# Redesigning a minibinder against a bacterial toxin 44 domain-containing protein

The target is a bacterial toxin 44 domain-containing protein from Bacillaceae: MLSNTVKHFKYPNEVSKKIGWLLAEVIFTQWQVETAHFTSKNFKKNNNFAGQTCHPGLPLSSRGTVKPKSEGGYYIKYDDPIKGYVDFVLSHSRYDKVKTYKTANEQFKEKKDQEESK

The starting design is a 69-residue minibinder: MKLTKKEKKIVKKVGKAIKELKKYKKKNPNDLEAVIKFAEKLKKRIKKDFDDYVVILFRSEVLLIILNL

Predicted starting complex, target first:
Amino acid sequence: MLSNTVKHFKYPNEVSKKIGWLLAEVIFTQWQVETAHFTSKNFKKNNNFAGQTCHPGLPLSSRGTVKPKSEGGYYIKYDDPIKGYVDFVLSHSRYDKVKTYKTANEQFKEKKDQEESK
Amino acid sequence: MKLTKKEKKIVKKVGKAIKELKKYKKKNPNDLEAVIKFAEKLKKRIKKDFDDYVVILFRSEVLLIILNL
Repeated sequence: MLSNTVKHFKYPNEVSKKIGWLLAEVIFTQWQVETAHFTSKNFKKNNNFAGQTCHPGLPLSSRGTVKPKSEGGYYIKYDDPIKGYVDFVLSHSRYDKVKTYKTANEQFKEKKDQEESK
Repeated sequence: MKLTKKEKKIVKKVGKAIKELKKYKKKNPNDLEAVIKFAEKLKKRIKKDFDDYVVILFRSEVLLIILNL
């Protein structure tokens, strides 16, 4: 697991700087969880670090692989996974509360709550 | 999977620190403040040998541990 993780350890810092308020360790923790430590089919097929799902505002061409039946929908397929993650986070107001937290623990818990609450 | 020499060194030293933190948490399961403080000691050890990118990796592993992920 750590062996796969070390292949991707430099990207979270770049992403954190582009977002401005989201801690790099929060990003990397989410990526490890969402990609099963960078082994998932979604990660490999869709360039999708975070298990992000298509919403009605996205073009049909951005539809990636089908999500599990229990969740429904499609994963987003990215050409540029760094830009894709940054744009997704910055374009959704549900993350506004995450900005108010200064600790990794608080940011991760709030971000997870917002992503699970629909 | 092929690791570079630098990556092997990271896996070895960060992996050892992760094991120490897991053992400490197992012995101190109800004292999150103490676990976090111990993790900061381990982070300082990592920072002596590695750059901030590796420190961020270590901090993410700490977060996985303290949140049971």

The site is largely helical. The binder's opening loop and first helix meet the target's N-terminal region, where hydrophobic Leu2, Val6 and Phe9 lie beside Lys7 and Lys10. The binder's third helix runs from target Phe9 past target Phe28, Thr29 and Gln32, and ends in a short tail near target Phe108.

All structures and binding effects here come from computation, not measurement. Each variant is compared with the baseline, the best design so far, and its mutations carry forward only if it ranks higher. Residues belong to the binder unless identified as the target's.

## The third helix and the terminal loops

The first variant combines Leu63→Thr and Leu64→His in the third helix. Leu63 nestles among target Val26, Thr29, Ala104, Asn105 and Phe108, while Leu64 meets target Thr29 and Gln32. The predicted loss is large. Thr63 keeps only target Thr29, His64 just grazes target Val33 and His37, and Glu61 loses its hydrogen bond to target Gln32. Polar side chains probably cover this mostly nonpolar patch poorly.

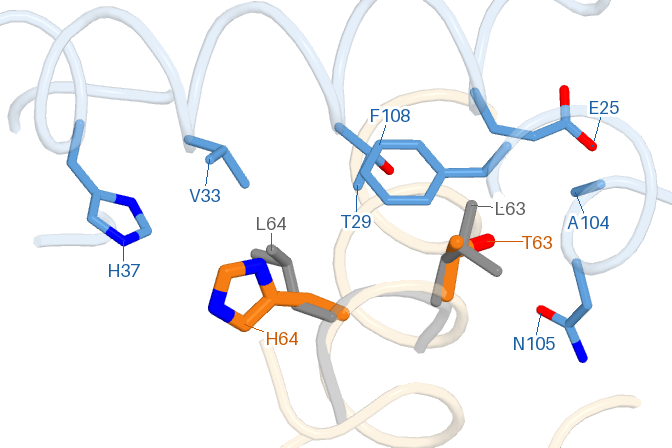
Leu63→Thr and Leu64→His near target Thr29, Val33, His37 and Phe108, with old side chains gray, new ones orange and target residues blue. These views use one predicted model apiece and draw its polar contacts as dashes; the text counts only contacts that most of the models share.

Leu3→Arg changes an opening-loop residue resting on target Ser3, and Arg59→Met changes a third-helix residue against target Glu25. This variant ranks far lower. Both contacts persist, but the backbone hydrogen bond between Lys2 and target Lys7 disappears. Charge may contribute, since the pair adds a positive group near target Lys7 and removes one beside an acidic residue.

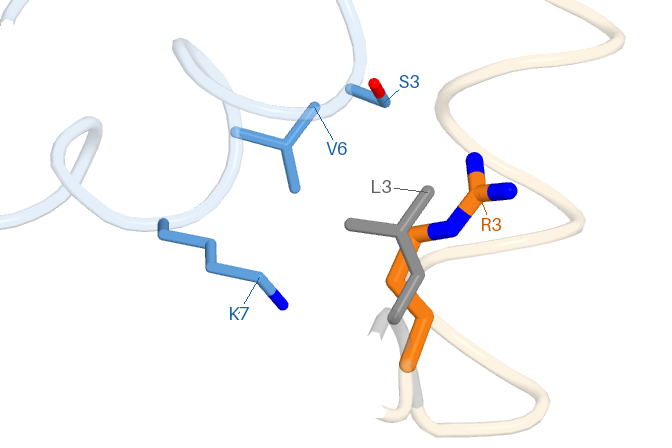
Leu3→Arg beside target Ser3, Val6 and Lys7.

Next, Leu63→Val shortens the side chain in the patch around target Ala104, while Leu69→Met alters the tail's contact with target Val33 and Phe108. The result is a predicted loss. Met69 keeps its partners and adds target Lys112, but Val63 reaches only target Thr29 and Phe108. Position 63 seems to need length as well as hydrophobicity.

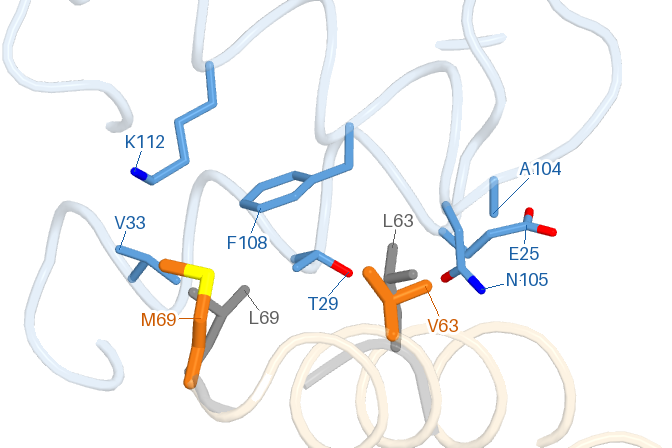
Leu63→Val and Leu69→Met with target Thr29, Val33, Phe108 and Lys112.

## The first helix and its neighbors at the interface

Ile10 lies against target Val6 and Phe9, and Tyr53, in the third helix, against target Phe9, Lys10 and Asn13. With Ile10→Ala and Tyr53→Val, the design ranks lower. Val53 retains the same partners, whereas Ala10 has no lasting contact. Lost hydrophobic packing at position 10 is a plausible cause, though the pair does not isolate it.

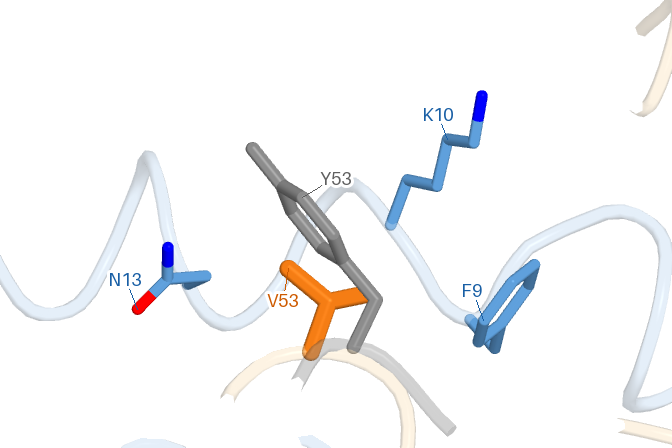
Tyr53→Val beside target Phe9, Lys10 and Asn13.

Glu7→Arg reverses the charge of a residue that touches target Val6 and forms a salt bridge with target Lys7. Alongside it, Leu64→Phe enlarges the residue on target Thr29 and Gln32. A predicted loss follows. The binder sits differently, and neither new side chain holds a contact. Charge repulsion or the ring's bulk could each displace it.

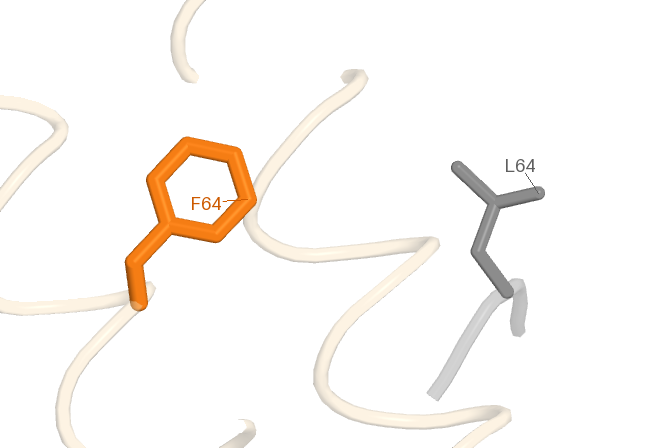
Leu64→Phe, with the old binder laid onto the new pose and no target residue close enough to draw.

Leu3→Phe and Val14→Phe place rings where the binder meets target Ser3 and Leu2, respectively. The variant ranks far below the baseline. Phe3 adds target Lys7, but Phe14 only brushes target Leu2, and Lys2 loses its backbone hydrogen bond. The rings may be too bulky for this end to seat closely.

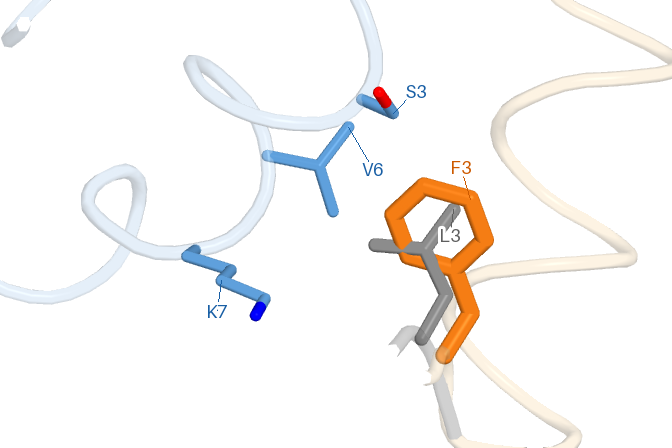
Leu3→Phe with target Ser3, Val6 and Lys7.

Ile10→Phe enlarges the side chain over target Val6 and Phe9, while Leu67→Lys puts a charge where the third helix meets target Phe108. Together they bring a predicted loss. Lys67 keeps its partner and hydrogen-bonds to target Asn105, but Phe10 disengages and nearby contacts rearrange. Since alanine also loses contact here, position 10 appears to suit an intermediate size.

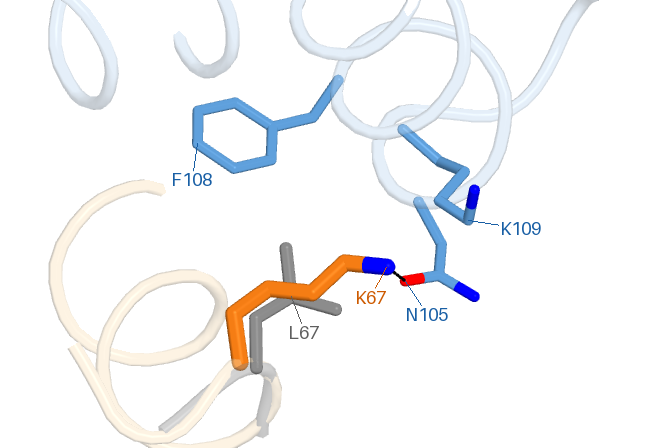
Leu67→Lys near target Asn105, Phe108 and Lys109.

## The two ends of the interface

Leu63→Glu and Leu69→Trp replace leucines that share target Phe108, the former also touching target Val26 and the latter target Val33. This variant ranks much lower. Its placement on the target is too uncertain for contacts to be read. Burying a charge at position 63 is probably costly, and tryptophan may also crowd the tail.

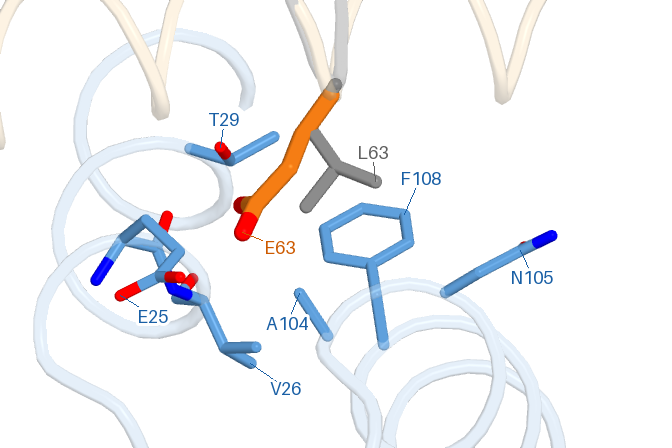
Leu63→Glu, laid onto the baseline's pose, among target Val26, Thr29, Ala104 and Phe108.

At the other end, Leu3→His alters the contact with target Ser3, and Glu7→Asp shortens the acid that meets target Val6 and Lys7. The prediction is a loss. His3 makes no stable contact, while Asp7 keeps target Val6 but gives up the salt bridge. Either poorer loop packing or shorter reach could be responsible.

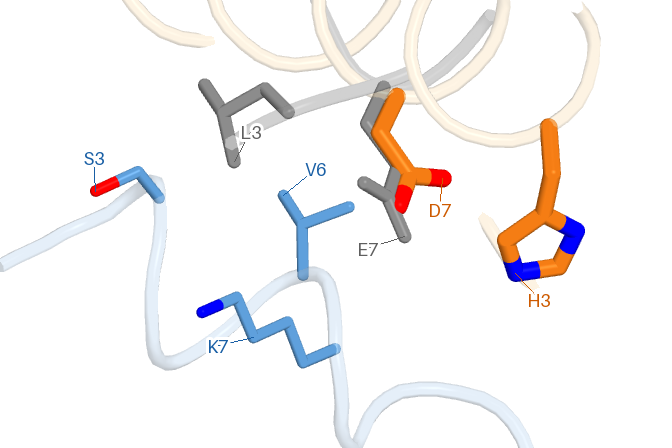
Leu3→His and Glu7→Asp beside target Ser3, Val6 and Lys7.

## Around target Phe9 and Lys10

Lys44→Glu changes a second-helix residue with no regular target contact, and Tyr53→Asp replaces the ring against target Phe9, Lys10 and Asn13. The variant ranks higher, and both mutations enter the baseline. Glu44 remains off the interface, while Asp53 touches target Phe9 and Lys10. No new contact explains the predicted gain. Added negative charge may suit the target's lysines, but neither mutation can be credited alone.

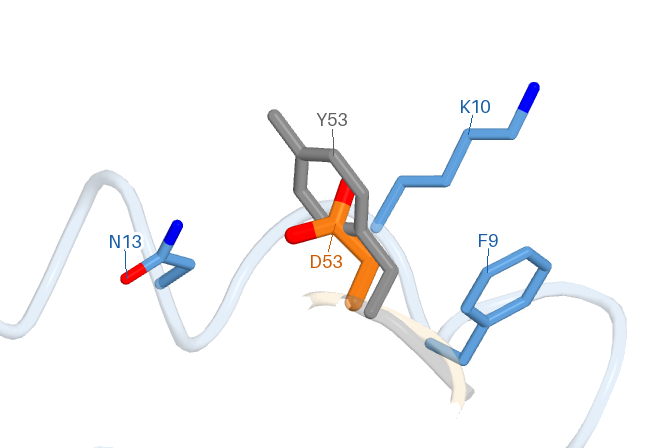
Tyr53→Asp with target Phe9, Lys10 and Asn13.

Asp53→Met removes that acid from beside target Phe9 and Lys10, and Leu69→Val trims the tail residue on target Val33 and Phe108. A large predicted loss results. Met53 retains only target Phe9, Val69 retains only target Val33, and Glu7 loses its salt bridge. Poorer charge matching and reduced tail packing may both contribute.

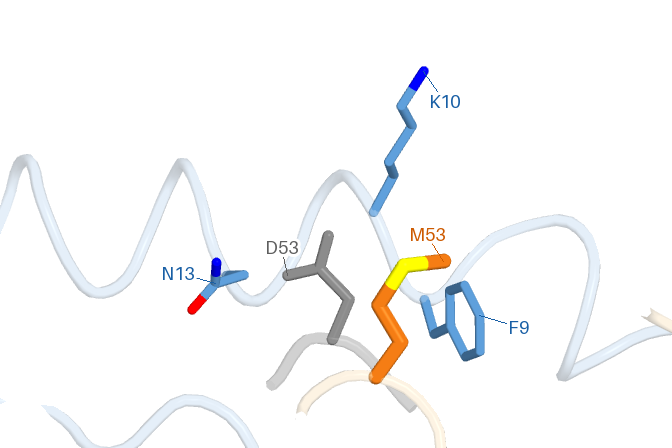
Asp53→Met beside target Phe9, Lys10 and Asn13.

## Around target Ser3 and Lys7

Met1→Gln, on its own, changes the first residue, which in this baseline touches target Ser3. It gives a predicted gain and is carried forward. Gln1 grazes target Lys7, and Leu3 now rests against that lysine, while Glu7 loses its packing and salt bridge there. A polar side chain may suit the chain's end, though the contacts offer no clear explanation.

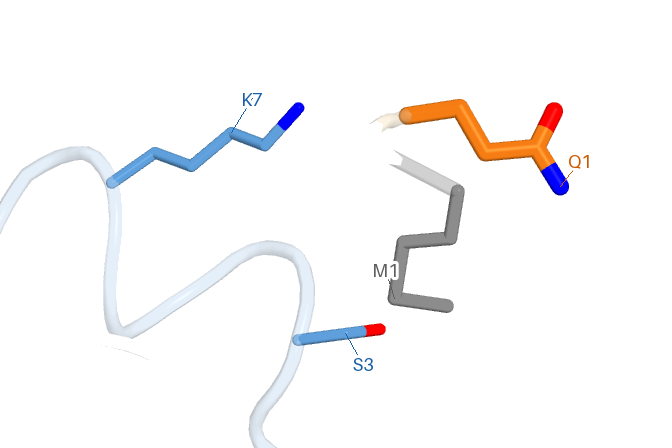
Met1→Gln near target Ser3 and Lys7.

Leu3→Met replaces the loop residue on target Ser3 and Lys7, and Leu64→Val shortens the helix residue on target Thr29 and Gln32. The pair ranks far lower. Met3 keeps only target Ser3, and Val64 scarcely reaches target Thr29. Glu7 regains its salt bridge, which apparently cannot offset the thinner packing.

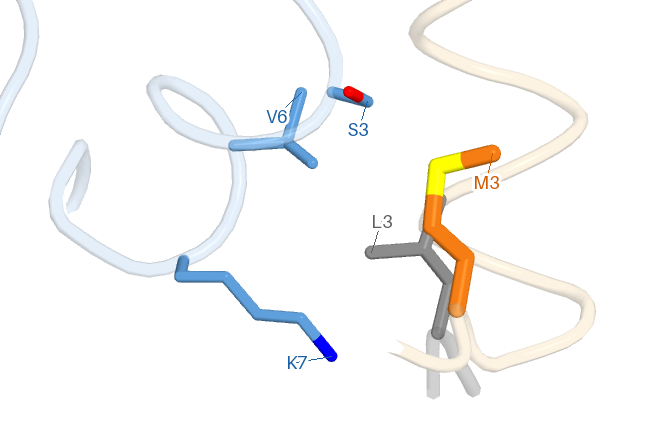
Leu3→Met with target Ser3, Val6 and Lys7.

Glu7→Asp now comes alone, in a baseline where Glu7 touches just target Val6. It produces a predicted loss. Asp7 keeps that contact and Gln1 settles against target Lys7, but Ile10 slips off target Val6. With no salt bridge to lose here, glutamate's length probably also helps the first helix sit well.

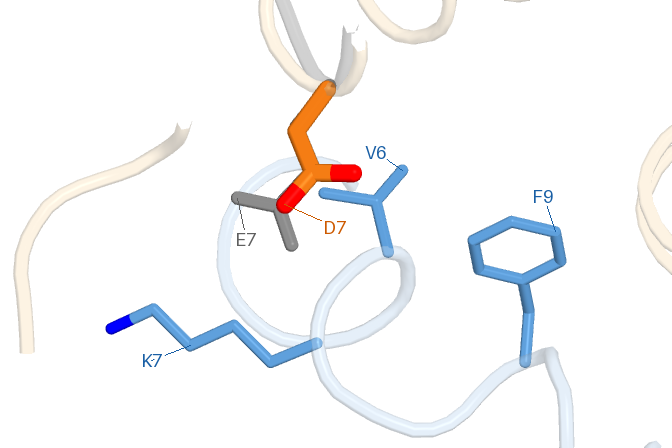
Glu7→Asp beside target Val6, Lys7 and Phe9.

## From target Phe9 to Phe108

Lys6→Glu reverses a first-helix charge close to the similarly positive target Lys10. With it, Leu57→Phe enlarges a third-helix residue against target Phe9 and Phe28. This variant ranks higher and becomes the baseline. Glu6 lightly touches target Phe9 and Lys10, Phe57 spreads across target Leu2, Thr5, Val6, Phe9 and Phe28, and the Glu7 salt bridge returns. Relief of repulsion or broader packing could account for the result.

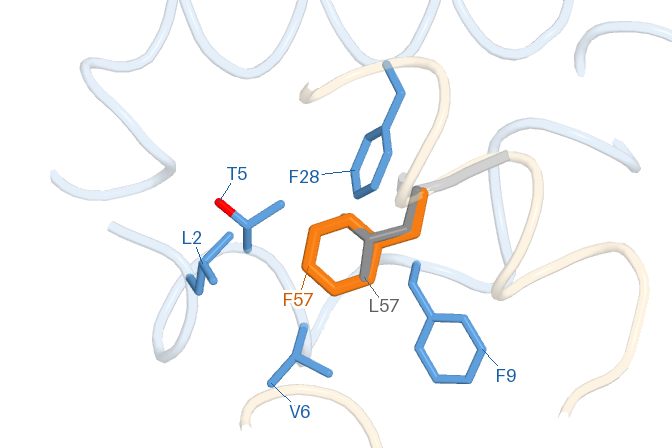
Leu57→Phe among target Leu2, Thr5, Val6, Phe9 and Phe28.

Phe57→Leu takes the ring back out of that broad contact while keeping Glu6. The ranking is essentially unchanged, so the baseline retains Phe57. Leu57 touches target Leu2, Phe9 and Phe28, and Glu61 loses its contacts with target Leu2 and Gln32. This reversal points to Lys6→Glu as the main source of the preceding predicted gain, despite the ring's wider contacts.

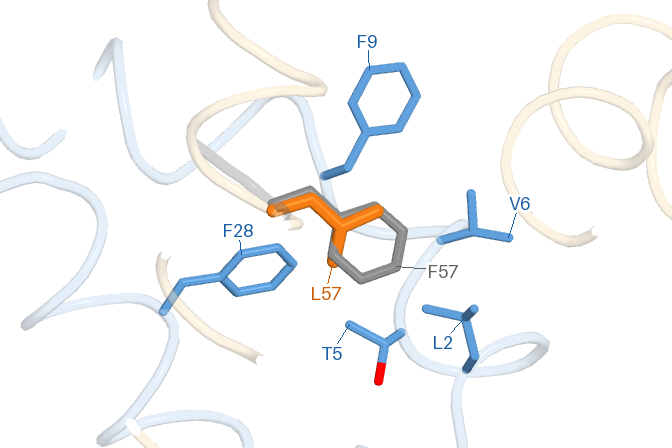
Phe57→Leu among target Leu2, Thr5, Val6, Phe9 and Phe28.

Leu63→Ala cuts back the side chain on target Val26, Thr29, Ala104 and Phe108, while Leu67→Ile reshapes another contact with target Phe108. The variant shows a large predicted loss. Ala63 only skims target Thr29, Ile67 loses steady contact, and Leu69 leaves target Val33. A new salt bridge between Arg59 and target Glu25 seems unable to replace this hydrophobic packing.

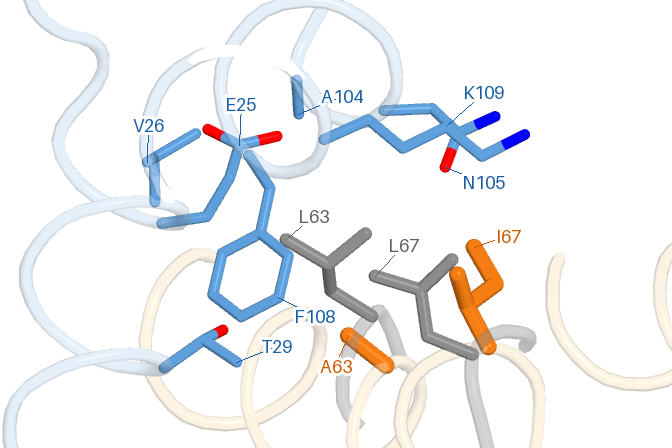
Leu63→Ala and Leu67→Ile near target Val26, Thr29, Ala104 and Phe108.

## The whole interface

The best design carries Met1→Gln, Lys6→Glu, Lys44→Glu, Tyr53→Asp and Leu57→Phe. It ranks far higher than the starting design, and its interface is predicted with confidence.

Its sequence is: QKLTKEEKKIVKKVGKAIKELKKYKKKNPNDLEAVIKFAEKLKERIKKDFDDDVVIFFRSEVLLIILNL

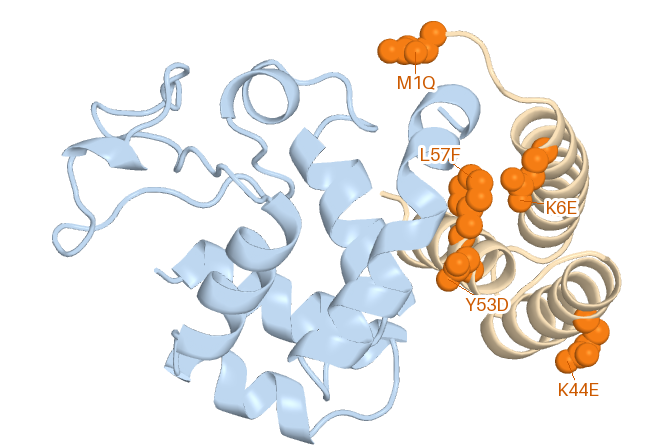
The final complex, with the target pale blue, the binder pale orange and side chains that differ from the start as orange spheres.

The predictions favor leucines at positions 63, 64, 67 and 69, covering the surface around target Thr29, Val33 and Phe108. Every variant that changes one ranks lower, although each carries a second mutation. Toward the target's N-terminus, they favor medium-sized aliphatic residues such as Leu3 and Ile10, with either leucine or phenylalanine at position 57 against target Phe9 and Phe28. Between these regions, Ser60 and Glu61 hydrogen-bond to target Gln32 in the model, but neither is tested by mutation.

Near target Lys7 and Lys10, the predictions favor acidic side chains: glutamate at positions 6 and 7, and probably aspartate at 53. They also prefer glutamine to methionine at position 1. They argue against positive charge near those lysines, a shortened acid at 7, bulky rings at 3, 10 and 14, and small or polar replacements for Leu63 and Leu64.